# Fitting a minibinder to a bacterial EVE domain

The binder covers a patch of strands, loops and a short stretch of helix on a bacterial EVE domain-containing protein, where nonpolar side chains lie among charged ones. All structures here are computed, and each change in binding is a prediction that no measurement has checked.

Target: MQVNHELPANAIEKMYTDASQRIWLVKFAPFRTSWNDIVRRGTFTLRGVRNPQARNNLASMKIDDLVLYYHSQQELAVVGIMKVTKEAYPDPTSSDTQWLTCDFRPILTLPRPVTLAEIKETPELANLPLVKQPRLAVMFMSLAEATNS

Starting binder, 63 residues: MRRRFSERRRYEFEFPASASPDTLRILTRLLSVPPRDGETVRVRLRRRNGRWVLTLTVERRRQ

The predicted pose of the binder on its target:
């Protein structure tokens, strides 16, 4: 059996596959579903998304992508990390099939919440979409270069 | 000069080798955001057995 590590087509596929796990962020009100509720249940389904950009972000999530869970409202903090377990499907709380949800499972509770204020004070994180797009509830997280918004 | 009494917690997390560079960098920096009130946080990321291993050490100084 020969293994060829330098075939151009295989190299391209390998590079694409190797860069596949992404990180997202989901905002949710803890009085509706807290992180502790998610940990106890072992699963979470994000229902009620009615913003087209957030819906499109859900549609782009892939199995095993990481998702930061952000407590909105009075806490304003990242509290845990989930993993996507089911890719986007119609949100059962809507009769309109354009609205989507995903399923997730918890994988890590942060040892302490990391607040939005602390994130804003951290130079490498200050340009994250969490800071720059405050009204978006489902976002792709990337380290954008420092540029005009 | 005297050593402070402290409580230390250590966490270890494994990630697949396929985690994107942005994923690893965001997680590492997020988990190392400066501690509140008397805490010290250290984050270390290493390769082990073809996986990424992130170690988080949280130490809290007694007042």
């Amino acid at each position: 059996m020969q293994v060829n590590h330098e075939l151009p087509a295989n190299a391209i596929e390998k590079m694409y596959t190797d860069a596949s796990q992404r990180i997202w962020l989901v905002k949710f009100a803890p009085f509706r579903t807290s992180w502790n509720d998610i940990v106890r249940r072992g699963t979470f389904t994000l229902r009620g998304v009615r913003n087209p950009q957030a819906r499109n972000n859900l549609a782009s999530m892939k199995i095993d992508d990481l998702v930061l869970y952000y407590h909105s409202q009075q806490e304003l903090a990242v509290v845990g990390i989930m993993k996507v377990t089911k890719e986007a499907y119609p949100d059962p709380t809507s009769s309109d099939t354009q609205w989507l949800t995903c399923d997730f499972r918890p994988i890590l509770t942060l040892p302490r919440p990391v607040t939005l204020a602390e994130i804003k004070e951290t130079p490498e994180l200050a340009n994250l979409p969490l800071v720059k797009q405050p009204r978006l509830a489902v976002m792709f997280m990337s380290l954008a270069e420092a540029t005009n918004s | 000069m005297r050593r402070r009494f402290s409580e230390r917690r250590r966490y270890e997390f494994e990630f697949p080798a396929s985690a994107s560079p942005d994923t690893l960098r965001i997680l590492t920096r997020l988990l190392s955001v400066p501690p509140r009130d008397g805490e010290t946080v250290r984050v270390r990321l290493r390769r082990r057995n073809g996986r990424w291993v992130l170690t988080l050490t949280v130490e809290r100084r007694r007042q």

Every swap is in the binder. Each trial is compared with the reference, the best design so far, and its swaps carry forward only if it becomes the new reference.

## The binder's helix and its neighbours

Problem: In trial 1, what do L30F and L31F do? Binder L30 rests on target L68, V114, I119 and L125, while L31 grazes target L110.

Solution: Predicted binding is reduced. F30 adds target V78, L128 and M141, and F31 meets target L110 and P111, but binder D22 and T23 each lose a hydrogen bond. The rings may keep the helix from seating properly.

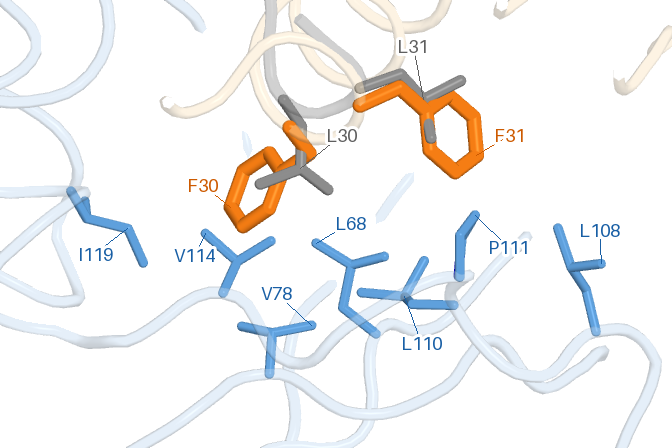
L30F and L31F near target L68, V78, L110 and P111, with old side chains gray, new ones orange and target residues blue. Here and below, any dashes link polar atoms that lie close in one sampled model; a bond that most other predictions lack is treated as absent in the text.

Problem: Trial 2 makes R25A and L27F, where R25 touches target L143 and L27 touches target I23. What follows?

Solution: The pair is predicted to be deleterious. A25 hardly reaches the target. F27 adds target M15, L66 and I81, yet binder T23 loses both hydrogen bonds, perhaps displaced by the added bulk.

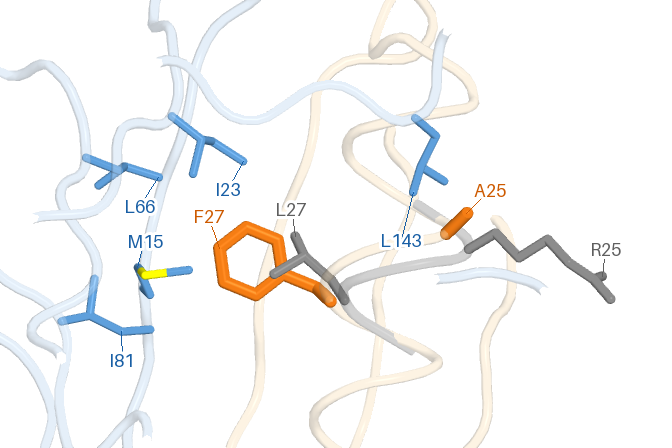
L27F and R25A near target M15, I23, L66, I81 and L143.

Problem: Binder D22 touches target S142 and hydrogen-bonds to the backbone of target L143. How does trial 3 fare with D22L and L30F?

Solution: Predicted binding is reduced, and no reliable binding arrangement emerges. Leucine cannot make aspartate's hydrogen bond, though either swap could be responsible.

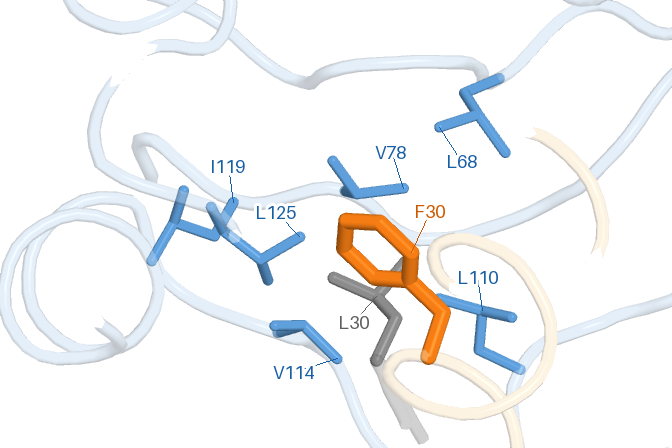
L30F near target L68, V114, I119 and L125.

Problem: What if trial 4 pairs L30F with D22E, keeping an acid beside target S142 and L143?

Solution: This too is predicted to be deleterious. E22 hydrogen-bonds to target S142 and F30 again spreads widely, but binder T23 loses its bond to target I23. L30F is common to three setbacks, making it a suspect, although it is never tried alone.

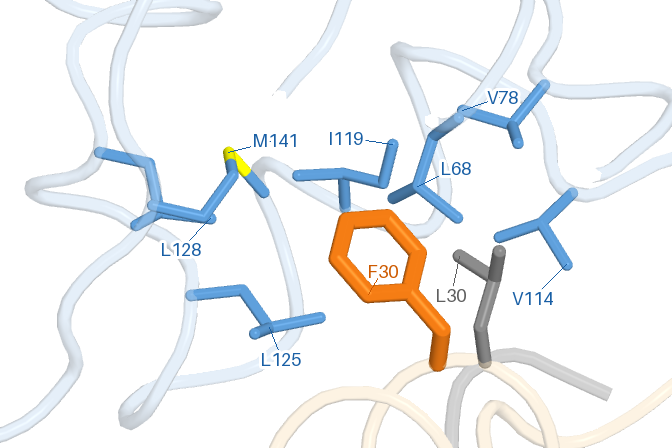
L30F among target L68, V78, L128 and M141.

Problem: Binder F13 lies on target L108, and R36 forms a salt bridge with target E118 while close to the like-charged target R112. What do F13H and R36N do in trial 5?

Solution: Predicted binding is essentially unchanged, so the reference stays. H13 keeps the contact, N36 gives up its salt bridge, and binder E39 loses its own with target R112. The binder shifts, and new backbone hydrogen bonds to target Q21 and R112 may compensate.

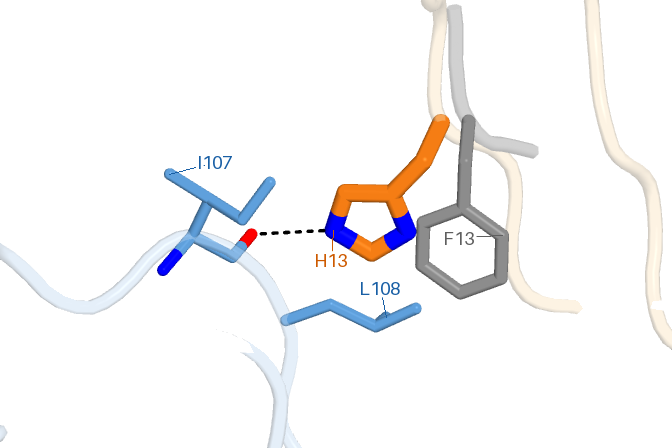
F13H beside target I107 and L108.

Problem: Trial 6 puts lysine at the residues near target L110 and E118, with L31K and R36K. What happens?

Solution: Predicted binding is greatly reduced, with no dependable model of the complex. Position 36 has just tolerated a change, so the likelier cause is a charge at 31, beside nonpolar surface.

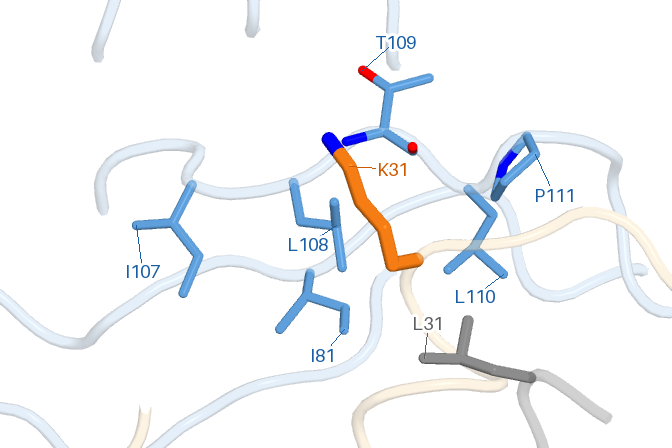
L31K near target I81, L108, L110 and P111.

Problem: What comes of D22V and L27V in trial 7, replacing residues that touch target S142, L143 and I23?

Solution: The swaps are predicted to be deleterious. Both valines only brush the target, the binder moves, and its T23 loses both hydrogen bonds. Valine is probably too short here, and it also suits helices poorly.

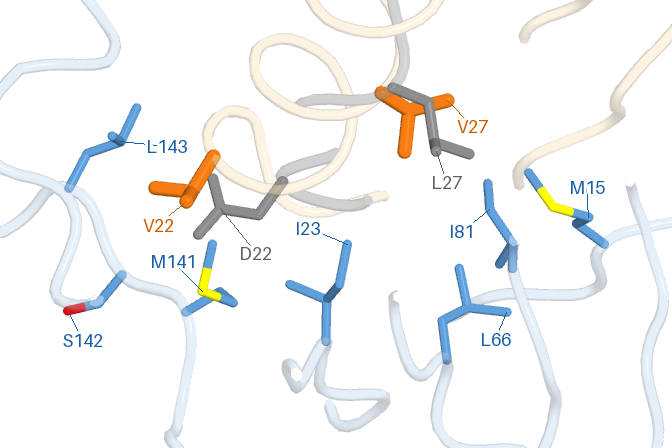
D22V and L27V near target M15, I23, S142 and L143.

Problem: Trial 8 combines L31Q, next to target L110, with E39D, which shortens the acid paired with target R112. How does it do?

Solution: Predicted binding is sharply reduced, and the binder finds no convincing placement. Trial 5 loses that salt bridge without net harm, which casts more suspicion on the polar residue at 31.

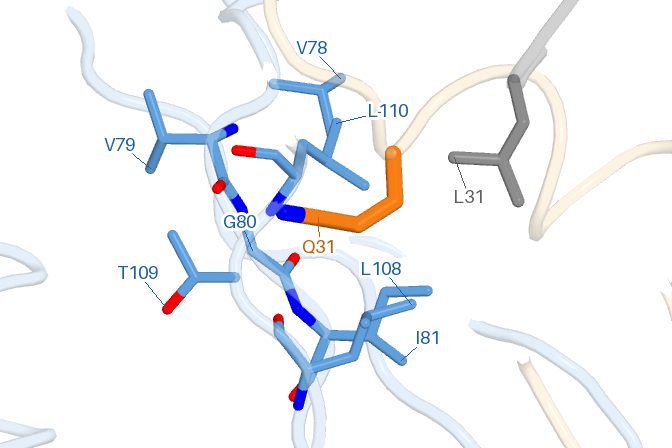
L31Q near target V78, I81, L108 and L110.

Problem: Binder S6 has no lasting target contact, while T23 touches target I23 and hydrogen-bonds to the backbone of target Q21 and I23. What do S6A and T23Q bring in trial 9?

Solution: Predicted binding is improved, and this design becomes the reference. Q23 bonds to the backbone of target I23 and M141 and lies against target F140, although binder D22 and R25 let go of target L143. A6 still makes no steady contact, so glutamine's longer reach is the likely, though not isolated, cause.

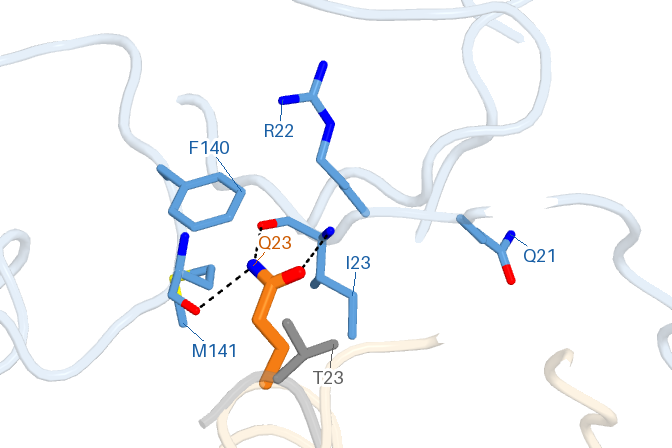
T23Q among target Q21, I23, F140 and M141.

Problem: Trial 10 tries Y11E, where the tyrosine now touches target L108, and Q23R, at the link between target I23 and M141. What results?

Solution: The pair is predicted to be strongly deleterious, and no trustworthy complex forms. An acid may suit the leucine surface poorly, and arginine cannot accept a hydrogen bond as glutamine can.

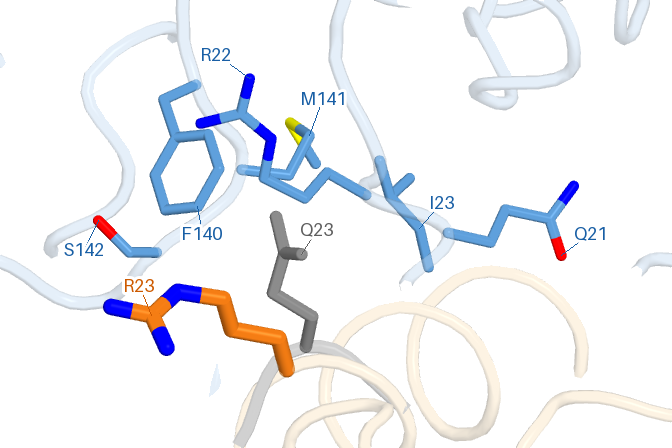
Q23R near target I23, F140 and M141.

Problem: Binder S18 skims target S20, and L31 skims target L110. What do S18A and L31E do in trial 11?

Solution: Predicted binding is greatly reduced, again without a reliable arrangement. Every polar replacement for L31 accompanies a large loss. Despite its light target contact, this leucine may support the binder's own fold.

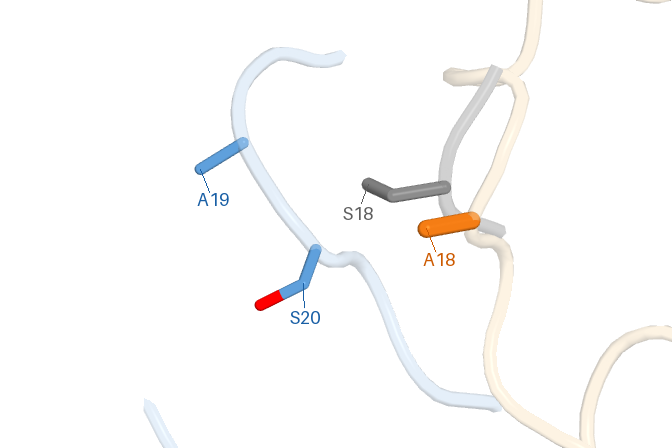
S18A beside target A19 and S20.

## The binder's strands and loops

Problem: In trial 12, how do Y11V and V33F fare? Binder Y11 touches target L108, and V33 touches target V114 and E118.

Solution: Predicted binding is greatly improved, giving a new reference. V11 meets target M15, while F33 keeps the old contacts and adds target T122 and L125. Valine suits a strand, and the ring seems to cover more nonpolar surface, but their shares cannot be separated.

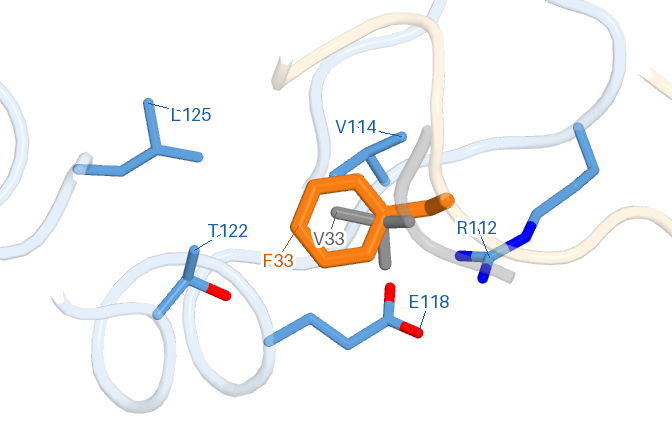
V33F near target V114, E118, T122 and L125.

Problem: Binder F13 now rests on target T17, L66 and L108, and V41 on target P111. What if trial 13 enlarges both, with F13Y and V41L?

Solution: The combination is predicted to be strongly deleterious. Y13 keeps only target L108, L41 loses steady contact, and the binder shifts, breaking the backbone bond from its R10 to target E13. Extra bulk at either site may dislodge the strand.

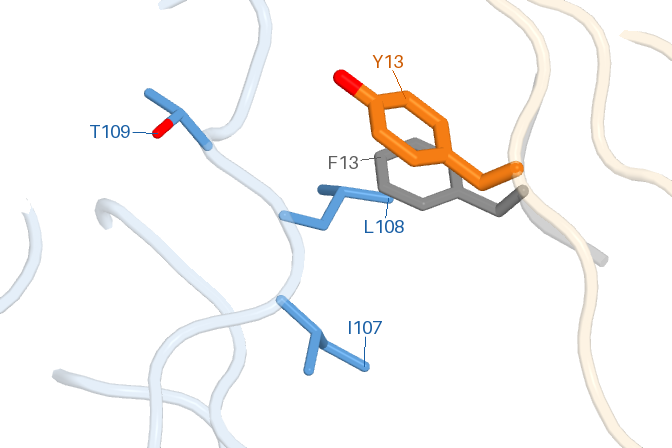
F13Y beside target I107, L108 and T109.

Problem: What do E7I and E14Q change in trial 14? Binder E7 brushes target L7, A9 and N10, and E14 lies on target Y16.

Solution: They are predicted to be neutral, and neither is kept. I7 grazes target A11, while Q14 stays on target Y16 and gains a backbone bond to target T17. Neither acid seems essential.

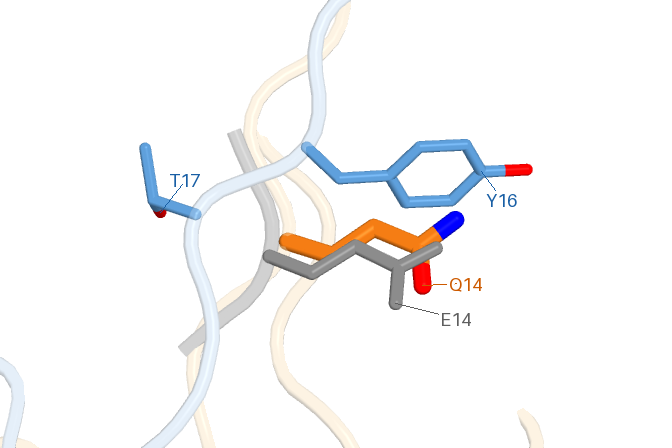
E14Q beside target Y16 and T17.

Problem: Trial 15 makes R10I and D22E. Binder R10 touches target I12 and shares a backbone bond with target E13, while D22 no longer holds the target. What is the effect?

Solution: Predicted binding is improved, and both swaps enter the reference. I10 pairs with the backbone of target E13 and M15 and touches target K14, and binder F5 and R8 add further backbone bonds. E22 reaches target S142 and L143. Isoleucine may steady the strand pairing while the longer acid spans a gap, but D22E also appears in the setback of trial 4, so context seems to matter.

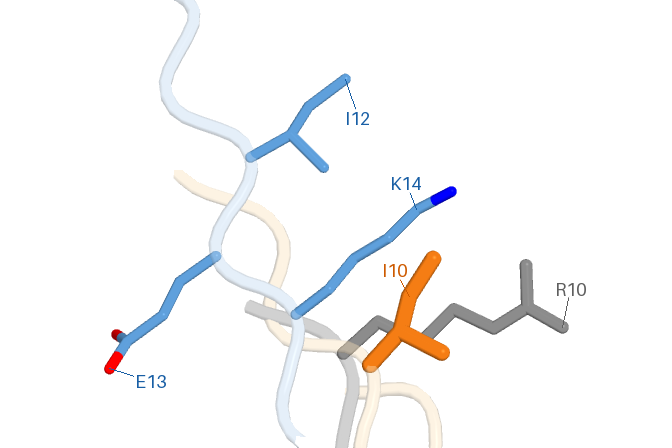
R10I near target I12, E13 and K14.

## The strand edge and the start of the helix

Problem: Binder V11 covers target M15 and L108, and E22 touches target S142 and L143. How does trial 16 do with V11E and E22D?

Solution: Predicted binding is sharply reduced. E11 keeps only target L108, D22 falls out of contact, and the shifted binder loses backbone bonds at F5 and R8. As in trial 10, an acid at 11 may clash with its nonpolar surroundings.

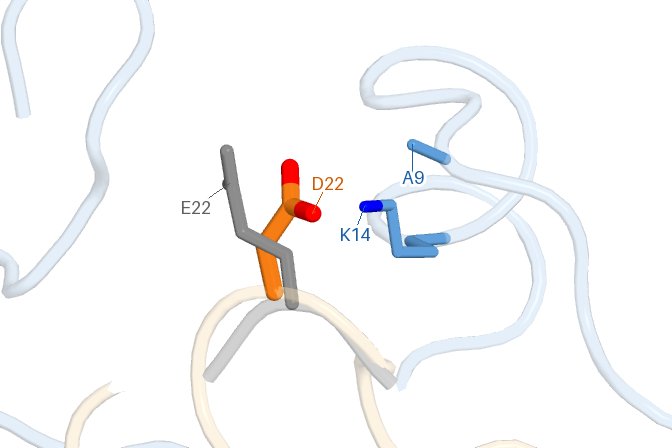
E22D, with target A9 and K14 drawn.

Problem: What about E7H and S18Y in trial 17? Binder E7 grazes target A11, and S18 hydrogen-bonds to target Q21.

Solution: These are predicted to be strongly deleterious. H7 has no steady contact, and Y18 trades the hydrogen bond for contact with target S20 and R22. The binder moves and its strand pairing frays, possibly levered by the large ring.

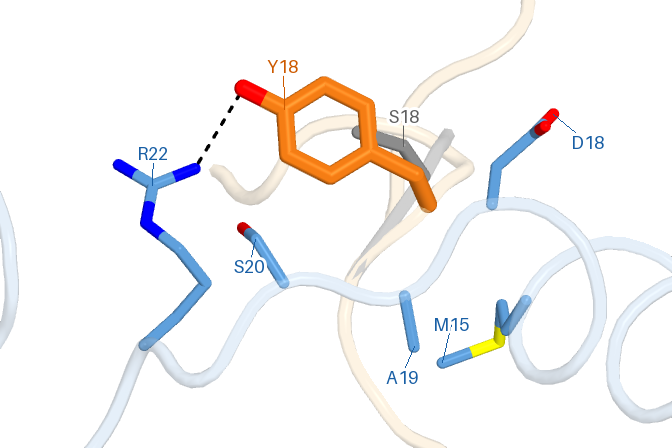
S18Y near target A19, S20 and R22.

## The whole interface

The best design comes from trial 15 and carries S6A, R10I, Y11V, D22E, T23Q and V33F. Its modelled interface is confident, and predicted binding is greatly improved over the start.

Final binder: MRRRFAERRIVEFEFPASASPEQLRILTRLLSFPPRDGETVRVRLRRRNGRWVLTLTVERRRQ

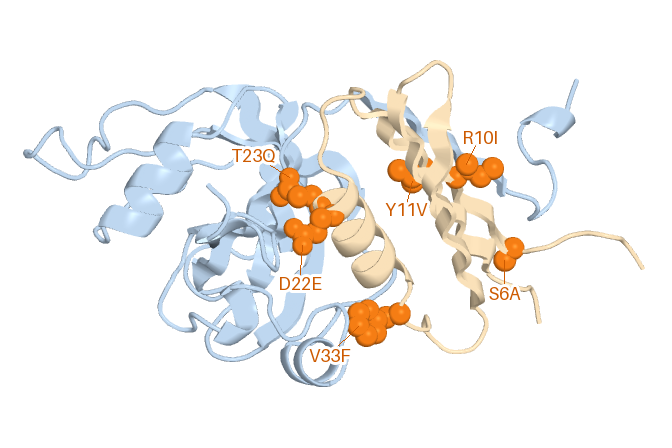
The final complex, with the target pale blue, the binder pale orange and side chains that differ from the start as orange spheres.

The predictions favor a binder strand paired backbone to backbone along target N10 to A19. It has β-branched residues at binder 10 and 11, with F13 and F15 against target L66 and its neighbours.

In the binder's helix, they favor glutamate at 22 reaching target S142, and glutamine at 23 bridging target I23 and M141. Aliphatic residues remain at 26, 27, 30 and 31. Just beyond, a ring at 33 covers target V114, T122 and L125.

Since swaps always come in pairs, the warnings are inferences. The predictions argue against polar residues at binder 31, an acid at 11, arginine at 23, rings at 18, 27 or 30, and enlarging 13 and 41 together. Added side-chain contact tends not to pay when it costs hydrogen bonds to the target's backbone.